How do you grip a small hydrophobic patch surrounded by charges? That was the problem posed by this site on cytochrome c-551, a bacterial electron carrier. A short helix presented alanine, isoleucine, leucine and tyrosine side chains, with lysines, an arginine and acidic loop residues around them. Every gain, loss and tie described here was computed rather than measured, as were the structures.

Target sequence: MKTLLFTTALATLISTIPALAGSDLATSKKCMECHAVDKEVKGPSFKAIAKLYKGTDKAEARMADKIRKGGAEHWGQNAMPSAEARGVKISDAEAKKLAQWVLTH

Starting binder sequence: DLKILIKKFKKFLKILEELKKNPKDPKLKKELRKIYRELKKLFQKFRKQQKHYSKDDQQLIRFMYHEFQQFQQEILQLQMPDVW

This is the structural model for those sequences.
């Protein structure tokens, strides 16, 4: 009897989710309460952040650290609050994904 | 114009990171003092003229100045109070 052809094409979905995961993660971590892609809200736009830091040494690491720990307070309300101060849990891995996503803008 | 400000800011960050790796290097300390003072003068100029720029450029100038001020704490940790 014939054949059959069960080629299970195991499509290895190459998960190219970093951009989707970054955007969904930014929403779940409430980043857009203070940021937008292309305009200033309470903080700078993601495009402005990327324009300044893309290509600089340790940009991803500095940004991931700021995402978790907040910005250094100089004049108070100009500092980005820490994840803890916002009541949000952000792991090291999640902060790295967010930083990578911001730097793509 | 703003490209010059952005370029010097990125150079400042590079010198700062190199100095963190070699904190006693007198050439890097001299370069940091020079670029910091140049940036301070450029920020004074651009902030004084800020309303002549587009809204996007005004945001970028404010953001860069805020970041520049925050890096002052990193310079203090390098024990370079004479940069001011």
């Amino acid at each position: 009897m014939k054949t059959l052809l069960f080629t299970t094409a195991l499509a290895t979905l190459i998960s190219t989710i970093p951009a989707l995961a970054g955007s969904d993660l930014a929403t779940s971590k409430k980043c857009m309460e203070c940021h937008a892609v292309d305009k200033e809200v309470k903080g700078p736009s993601f495009k402005a952040i990327a324009k300044l830091y893309k290509g600089t040494d340790k940009a991803e690491a500095r940004m991931a650290d700021k995402i978790r720990k907040g910005g250094a307070e100089h004049w108070g309300q100009n500092a980005m609050p820490s994840a803890e101060a916002r009541g949000v849990k952000i792991s090291d891995a999640e902060a790295k994904k967010l930083a990578q996503w911001v730097l793509t803008h | 114009d703003l490209k010059i400000l952005i370029k010097k800011f990125k150079k400042f960050l590079k010198i700062l990171e190199e100095l963190k790796k070699n904190p006693k290097d007198p050439k890097l300390k001299k370069e940091l003092r020079k670029i910091y003072r140049e940036l301070k003068k450029l920020f004074q100029k651009f902030r004084k003229q800020q309303k002549h720029y587009s809204k996007d450029d005004q945001q970028l100038i404010r953001f860069m100045y805020h970041e520049f001020q925050q890096f002052q704490q990193e310079i203090l940790q390098l024990q370079m109070p004479d940069v001011w």

The binder was an 84-residue helical miniprotein that faced the target with helices 1 and 3. A script chose the edits, and each design was compared with the template, meaning the best design up to that point.

## Design 1

The variant with K10M, D56Y, M64Y and E67K may well bind far less tightly than the template, going by the prediction. No reliable pose emerged, so only the old contacts offered clues. Binder Glu67 had hydrogen-bonded to target Tyr53 and formed a salt bridge with target Lys66, so a lysine there would face a like charge. Binder Lys10 and Met64 had both rested against target Leu52, while binder Asp56 hardly reached the target. The reversed charge was a plausible cause, though it was not isolated.

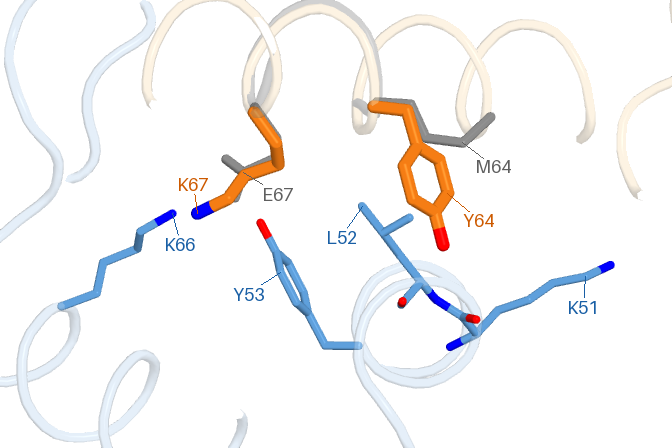
E67K and M64Y laid onto the earlier pose near target Leu52, Tyr53 and Lys66, with old side chains gray, new ones orange and target residues blue. Only one of the repeated predictions is pictured each time, with dashes for its possible hydrogen bonds; some don't hold up in repeat predictions, and the text doesn't count them.

## Design 2

R62K with Q69L was predicted to be a roughly neutral change, and the template stayed. On helix 3, binder Lys62 kept the arginine's salt bridge to target Glu40, suggesting that either positive side chain could serve. Binder Leu69 only grazed target Trp75, much as the glutamine had.

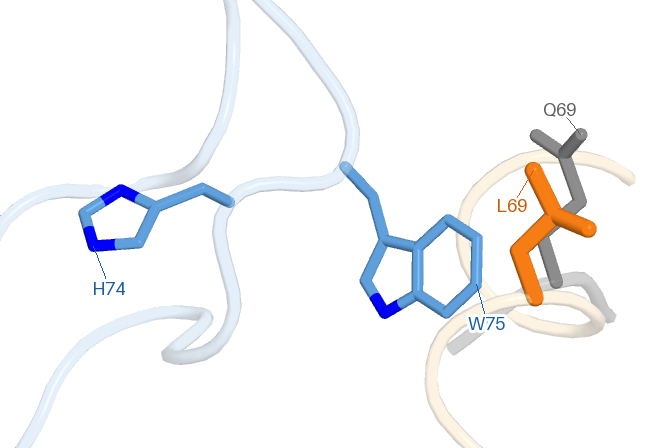
Q69L beside target His74 and Trp75.

## Design 3

With R62I and E67K, affinity was estimated to be far below the template's. The complex could not be modelled with confidence. Isoleucine could not replace the binder's salt bridge to target Glu40, and binder Lys67 again put a positive charge where an acid had met target Lys66. Losing either ion pair, or both, could account for the drop.

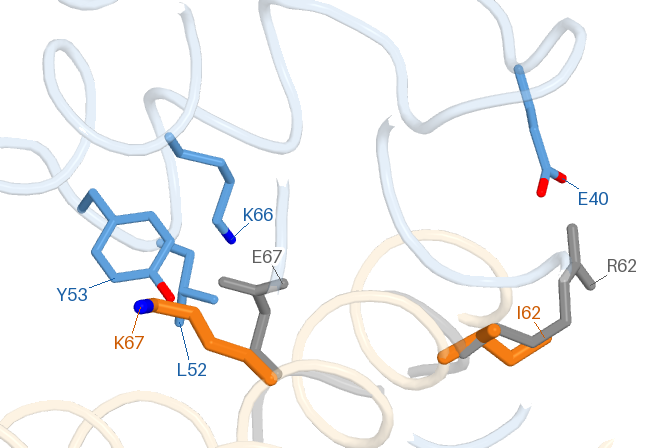
E67K and R62I laid onto the earlier pose, with target Glu40, Leu52, Tyr53 and Lys66.

## Design 4

F63N with Q69H may well bind much more weakly than the template, according to the model, which found no dependable pose. Binder Phe63 had covered the hydrophobic patch, touching target Pro44, Ala48, Ile49, Leu52 and Tyr53. A small, polar asparagine would leave much of that surface uncovered. Since binder position 69 had been peripheral, losing the ring seemed the likelier cause.

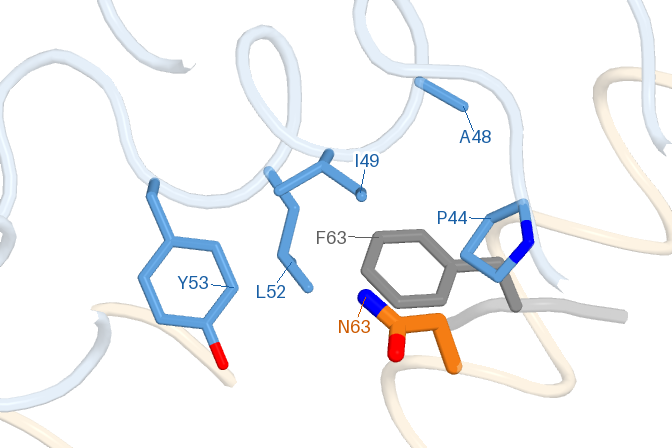
F63N among target Pro44, Ala48, Ile49, Leu52 and Tyr53.

## Design 5

L13Y, E17K, F63Y and F71W together gave what was predicted to be a far worse binder. Its placement on the target was uncertain. Binder Glu17 on helix 1 had paired with target Arg62, which a lysine would repel. The other edits enlarged side chains already in contact: binder Leu13 against target Tyr53 and Thr56, binder Phe63 on the patch, and binder Phe71 against target Arg62. Crowding and repulsion were both possible explanations.

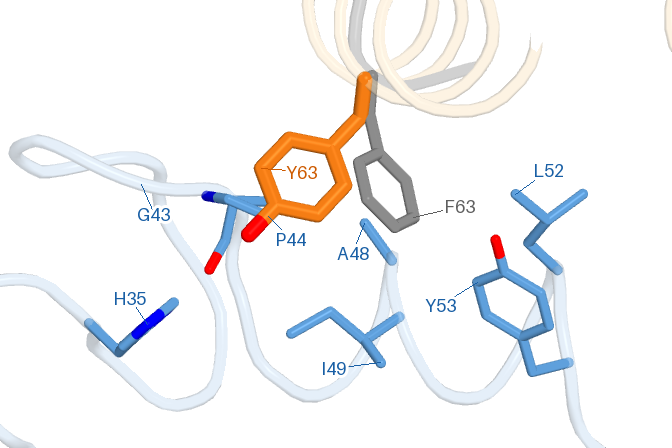
F63Y laid onto the earlier pose, with target residues including Pro44, Ile49, Leu52 and Tyr53.

## Design 6

The affinity of the I4K and H66L variant was estimated to be close to that of the template, which was retained. Binder His66 had lain against target Asn78 and hydrogen-bonded to its backbone, whereas leucine made no lasting contact. That loop interaction apparently contributed little in this template. Binder position 4 stayed off the interface.

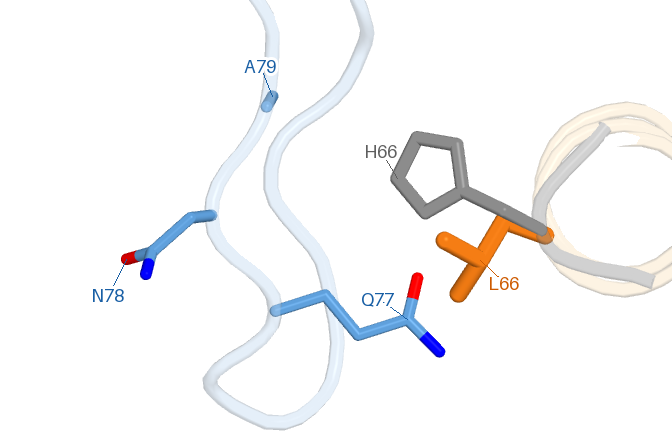
H66L near target Gln77, Asn78 and Ala79.

## Design 7

K14Y, Q59Y, M64Y and E74W produced a variant that may well bind far less tightly, by the computed estimate. Without a trustworthy pose, the causes could not be separated. Binder Gln59 had hydrogen-bonded to target Glu40 and Ser45, and binder Met64 had lain on target Leu52, so rigid tyrosines may have fitted poorly in those places. E74W also removed a salt bridge to target Arg62. Binder Lys14 had only brushed target Asp57.

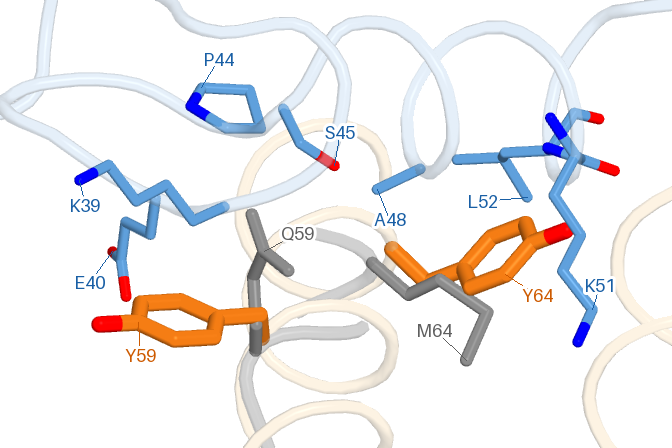
Q59Y and M64Y laid onto the earlier pose, with target residues including Glu40, Ser45 and Leu52.

## Design 8

H66S with Q69M came out of the prediction as probably neutral, leaving the template unchanged. Binder Ser66 gave up the histidine's hold on target Asn78, while binder Met69 settled against target Trp75. Methionine is flexible and suits an aromatic neighbor, but the new contact either mattered little or merely offset the lost one.

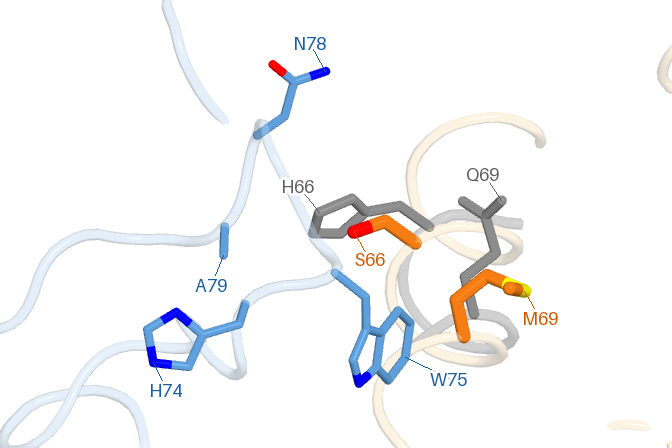
H66S and Q69M with target His74, Trp75, Asn78 and Ala79.

## Design 9

For K20R, R62Y, E67I and F71S, the estimated affinity was far lower than the template's. No convincing complex was obtained. The binder lost the charges that had paired with target Glu40 and Lys66, along with the ring that had leaned on target Arg62. Binder position 20 remained positive beside that same arginine. Isoleucine at binder position 67 might still cover target Leu52, but it could reproduce neither the salt bridge nor the hydrogen bond to target Tyr53.

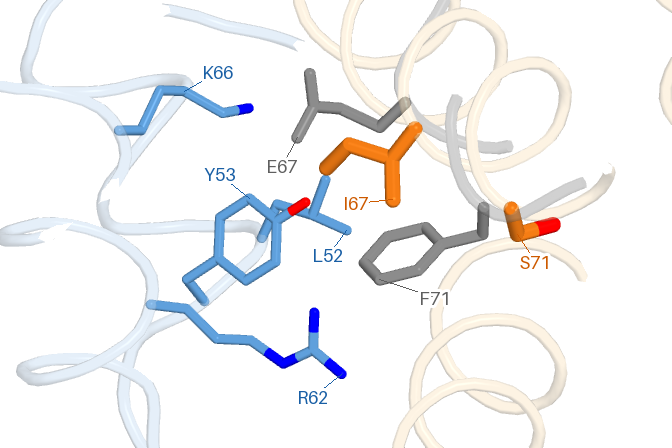
E67I and F71S laid onto the earlier pose, with target Leu52, Tyr53, Arg62 and Lys66.

## Design 10

The Q59I and Q70E variant may well bind more tightly than the template, as modelled, and it became the new template. Binder Gln70 had offered a hydrogen bond to the backbone of target Ala72. Glutamate, similar in length but charged, formed a salt bridge with target Lys66 and fitted against target Gly71, Ala72 and His74. Binder Ile59 traded the glutamine's hydrogen bonds for packing against target Lys39 and Glu40, whose side chains have nonpolar stems.

Elsewhere, binder Asp57 gained a salt bridge to target Lys51, and binder Lys10 lost some packing. Better charge pairing was a reasonable explanation, but the two edits shared the credit.

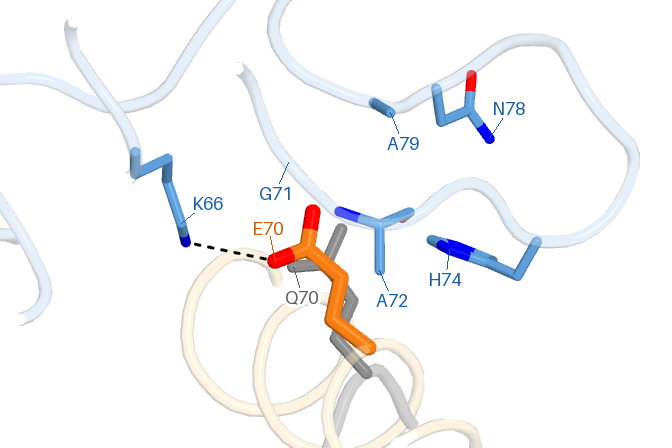
Q70E with target residues including Lys66, Gly71, Ala72 and His74.

## Design 11

I35V, R47M, Q69L and Q72M made what was probably a better binder in the prediction, and all four were carried forward. Only binder position 69 touched the target steadily. In the current template its glutamine had hydrogen-bonded to target His74 and contacted Trp75, while leucine kept only packing on His74. On helix 1, binder Phe9 gained contact with target Tyr53, and binder Lys10 switched hydrogen-bond partners. These shifts did not clearly explain the gain, especially as Q69L had been part of a neutral pair in design 2.

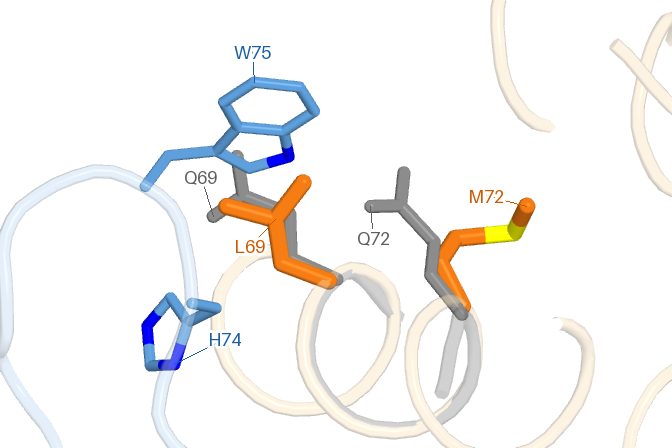
Q69L and Q72M, with target His74 and Trp75.

## Design 12

With R62E, F63Y, E70D and F71Y, affinity was estimated to fall far short of the template's. The model could not place this binder reliably. R62E put an acid opposite target Glu40, turning attraction into likely repulsion. F63Y added a hydroxyl at the hydrophobic patch, F71Y added another near target Arg62, and E70D shortened the acid reaching target Lys66. Any of these could have contributed.

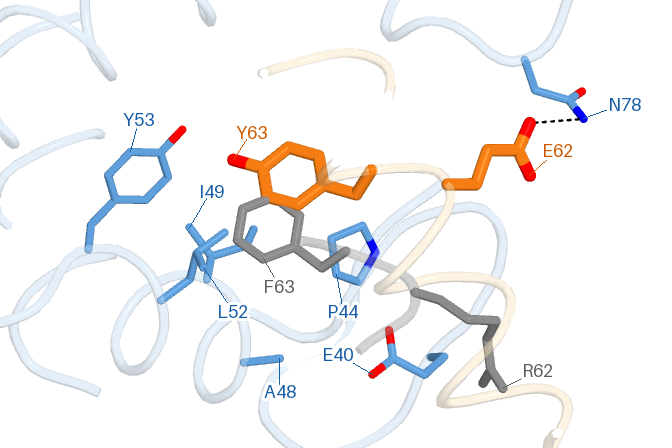
F63Y and R62E with target residues including Glu40, Pro44, Leu52 and Tyr53.

## Design 13

The variant carrying K41R, F46A, L69M and E70D may well bind less tightly than the template, on the computed evidence. Binder Asp70 kept the salt bridge to target Lys66, lost contact with target Gly71 and hydrogen-bonded to target Trp75. Binder Met69 also reached that tryptophan, so added contacts did not guarantee a gain. The shorter acid may have fitted less well. Alternatively, F46A on helix 2, away from the target, may have loosened the binder's own packing.

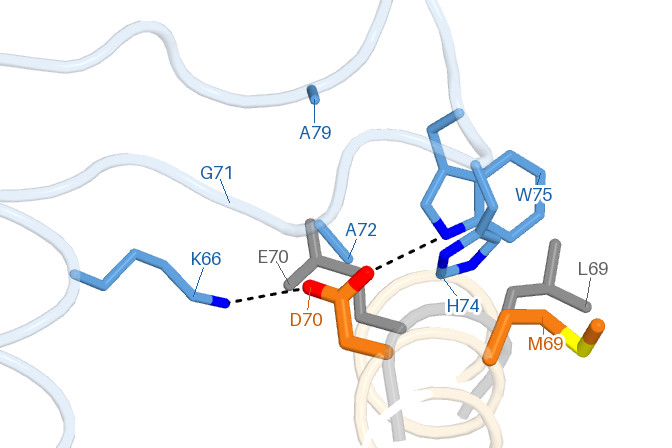
E70D and L69M with target residues including Lys66, His74 and Trp75.

## Design 14

L13V, E38Q, L60V and F71L were predicted to give a better binder, which took over as the template. Three edits trimmed hydrophobic side chains while keeping them nonpolar. Binder Val60 retained the leucine's contacts with target Ala48 and Lys51. Binder Val13 sat against target Thr56, where the leucine had lately only skimmed Tyr53, and binder Leu71 largely withdrew from target Arg62. Binder position 38 made no steady contact.

Binder Ile6 also gained packing on target Lys51. Smaller side chains may have let the helices seat more comfortably, although no edit was tested alone.

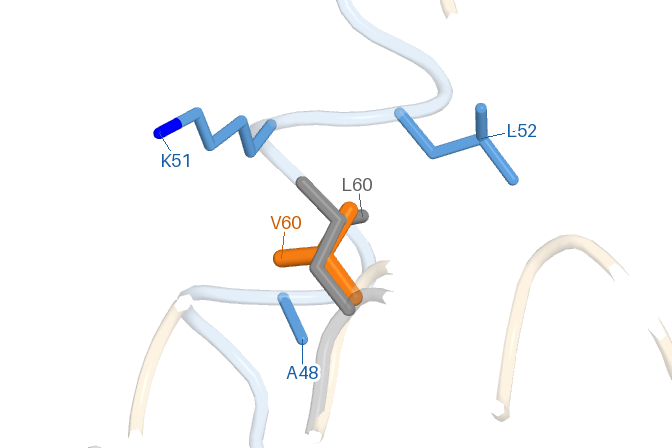
L60V against target Ala48, Lys51 and Leu52.

## Design 15

The affinity of the H66G and I75A variant was estimated to be lower than the template's. By now binder His66 was packing against and hydrogen-bonding to target Gln77, whereas glycine scarcely touched the loop. Binder position 75 had no steady target contact. Because leucine and serine had been tolerated at binder position 66 earlier, the cost may have come from glycine destabilizing helix 3, from the newer Gln77 contact, or from lost internal packing at binder position 75.

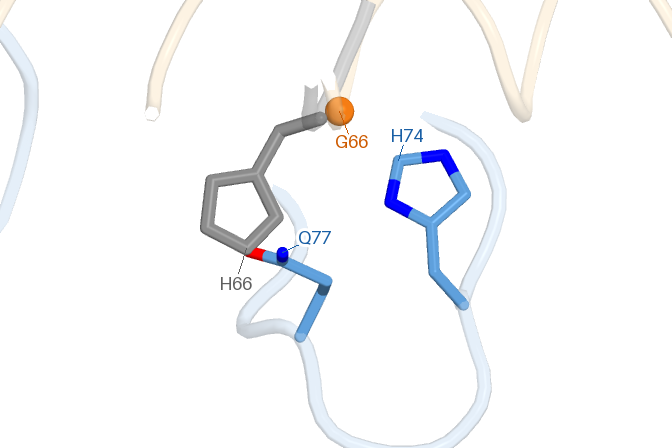
H66G near target His74 and Gln77.

## Design 16

F63L with E70H may well bind far more weakly than the template, the modelling indicated. Binder Leu63 still touched target Pro44, Ile49 and Leu52 and picked up Trp75, but it no longer reached Ala48 or Tyr53. Binder His70 lost the salt bridge to target Lys66 and the close fit to the neighboring loop, only brushing target Glu73. Both the hydrophobic center and a charged anchor appeared to have been weakened.

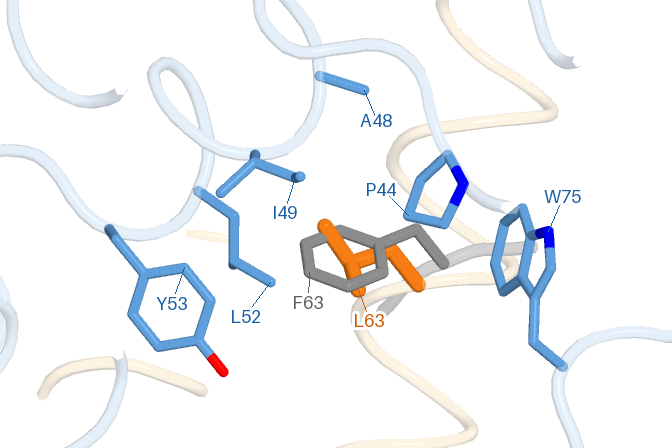
F63L with target Pro44, Ala48, Ile49, Leu52, Tyr53 and Trp75.

## Design 17

K29Q, H52N, F63Y and Q73G yielded a far worse binder in the prediction. Binder Tyr63 touched the same target residues as the phenylalanine, so the identity of its partners did not explain the drop. Burying a hydroxyl on a nonpolar patch may have been costly, consistent with the other designs containing F63Y. Glycine at binder position 73 could also have weakened helix 3, and binder Leu69 and Glu70 both lost their packing on target His74. The two helix 2 edits lay off the interface.

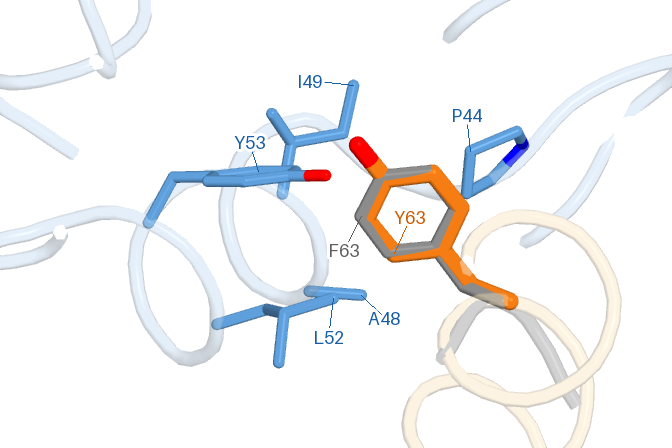
F63Y among target Pro44, Ala48, Ile49, Leu52 and Tyr53.

## What this target wants

Design 14 was the best overall, with a confidently modelled interface and predicted binding far better than the starting binder's. It combined Q59I and Q70E from design 10, I35V, R47M, Q69L and Q72M from design 11, and its own L13V, E38Q, L60V and F71L.

Final binder sequence: DLKILIKKFKKFVKILEELKKNPKDPKLKKELRKVYRQLKKLFQKFMKQQKHYSKDDQIVIRFMYHEFLELMQEILQLQMPDVW

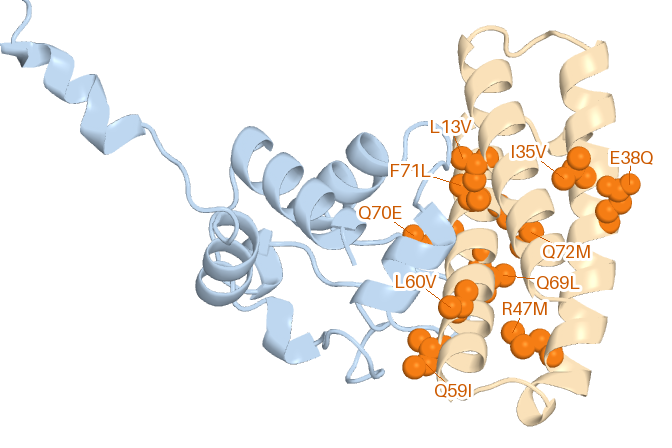
The final complex, with the target pale blue, the binder pale orange and side chains that differ from the start as orange spheres.

The predictions favored phenylalanine at binder position 63, covering target Pro44, Ala48, Ile49, Leu52 and Tyr53. Every design that replaced it fared far worse, though each carried other edits. Around it, they favored modest aliphatic side chains at binder positions 13, 59, 60 and 71, with binder Ile6, Phe9 and Met64 covering target Leu52.

At the rim, they favored complementary charges: binder Glu67 and Glu70 for target Lys66, binder Glu17 and Glu74 for target Arg62, binder Asp57 for target Lys51, and arginine or lysine at binder position 62 for target Glu40. Binder positions 66 and 69 seemed more forgiving. The predictions argued against reversing or removing the paired charges, adding bulky aromatics around the patch, and placing glycine in helix 3.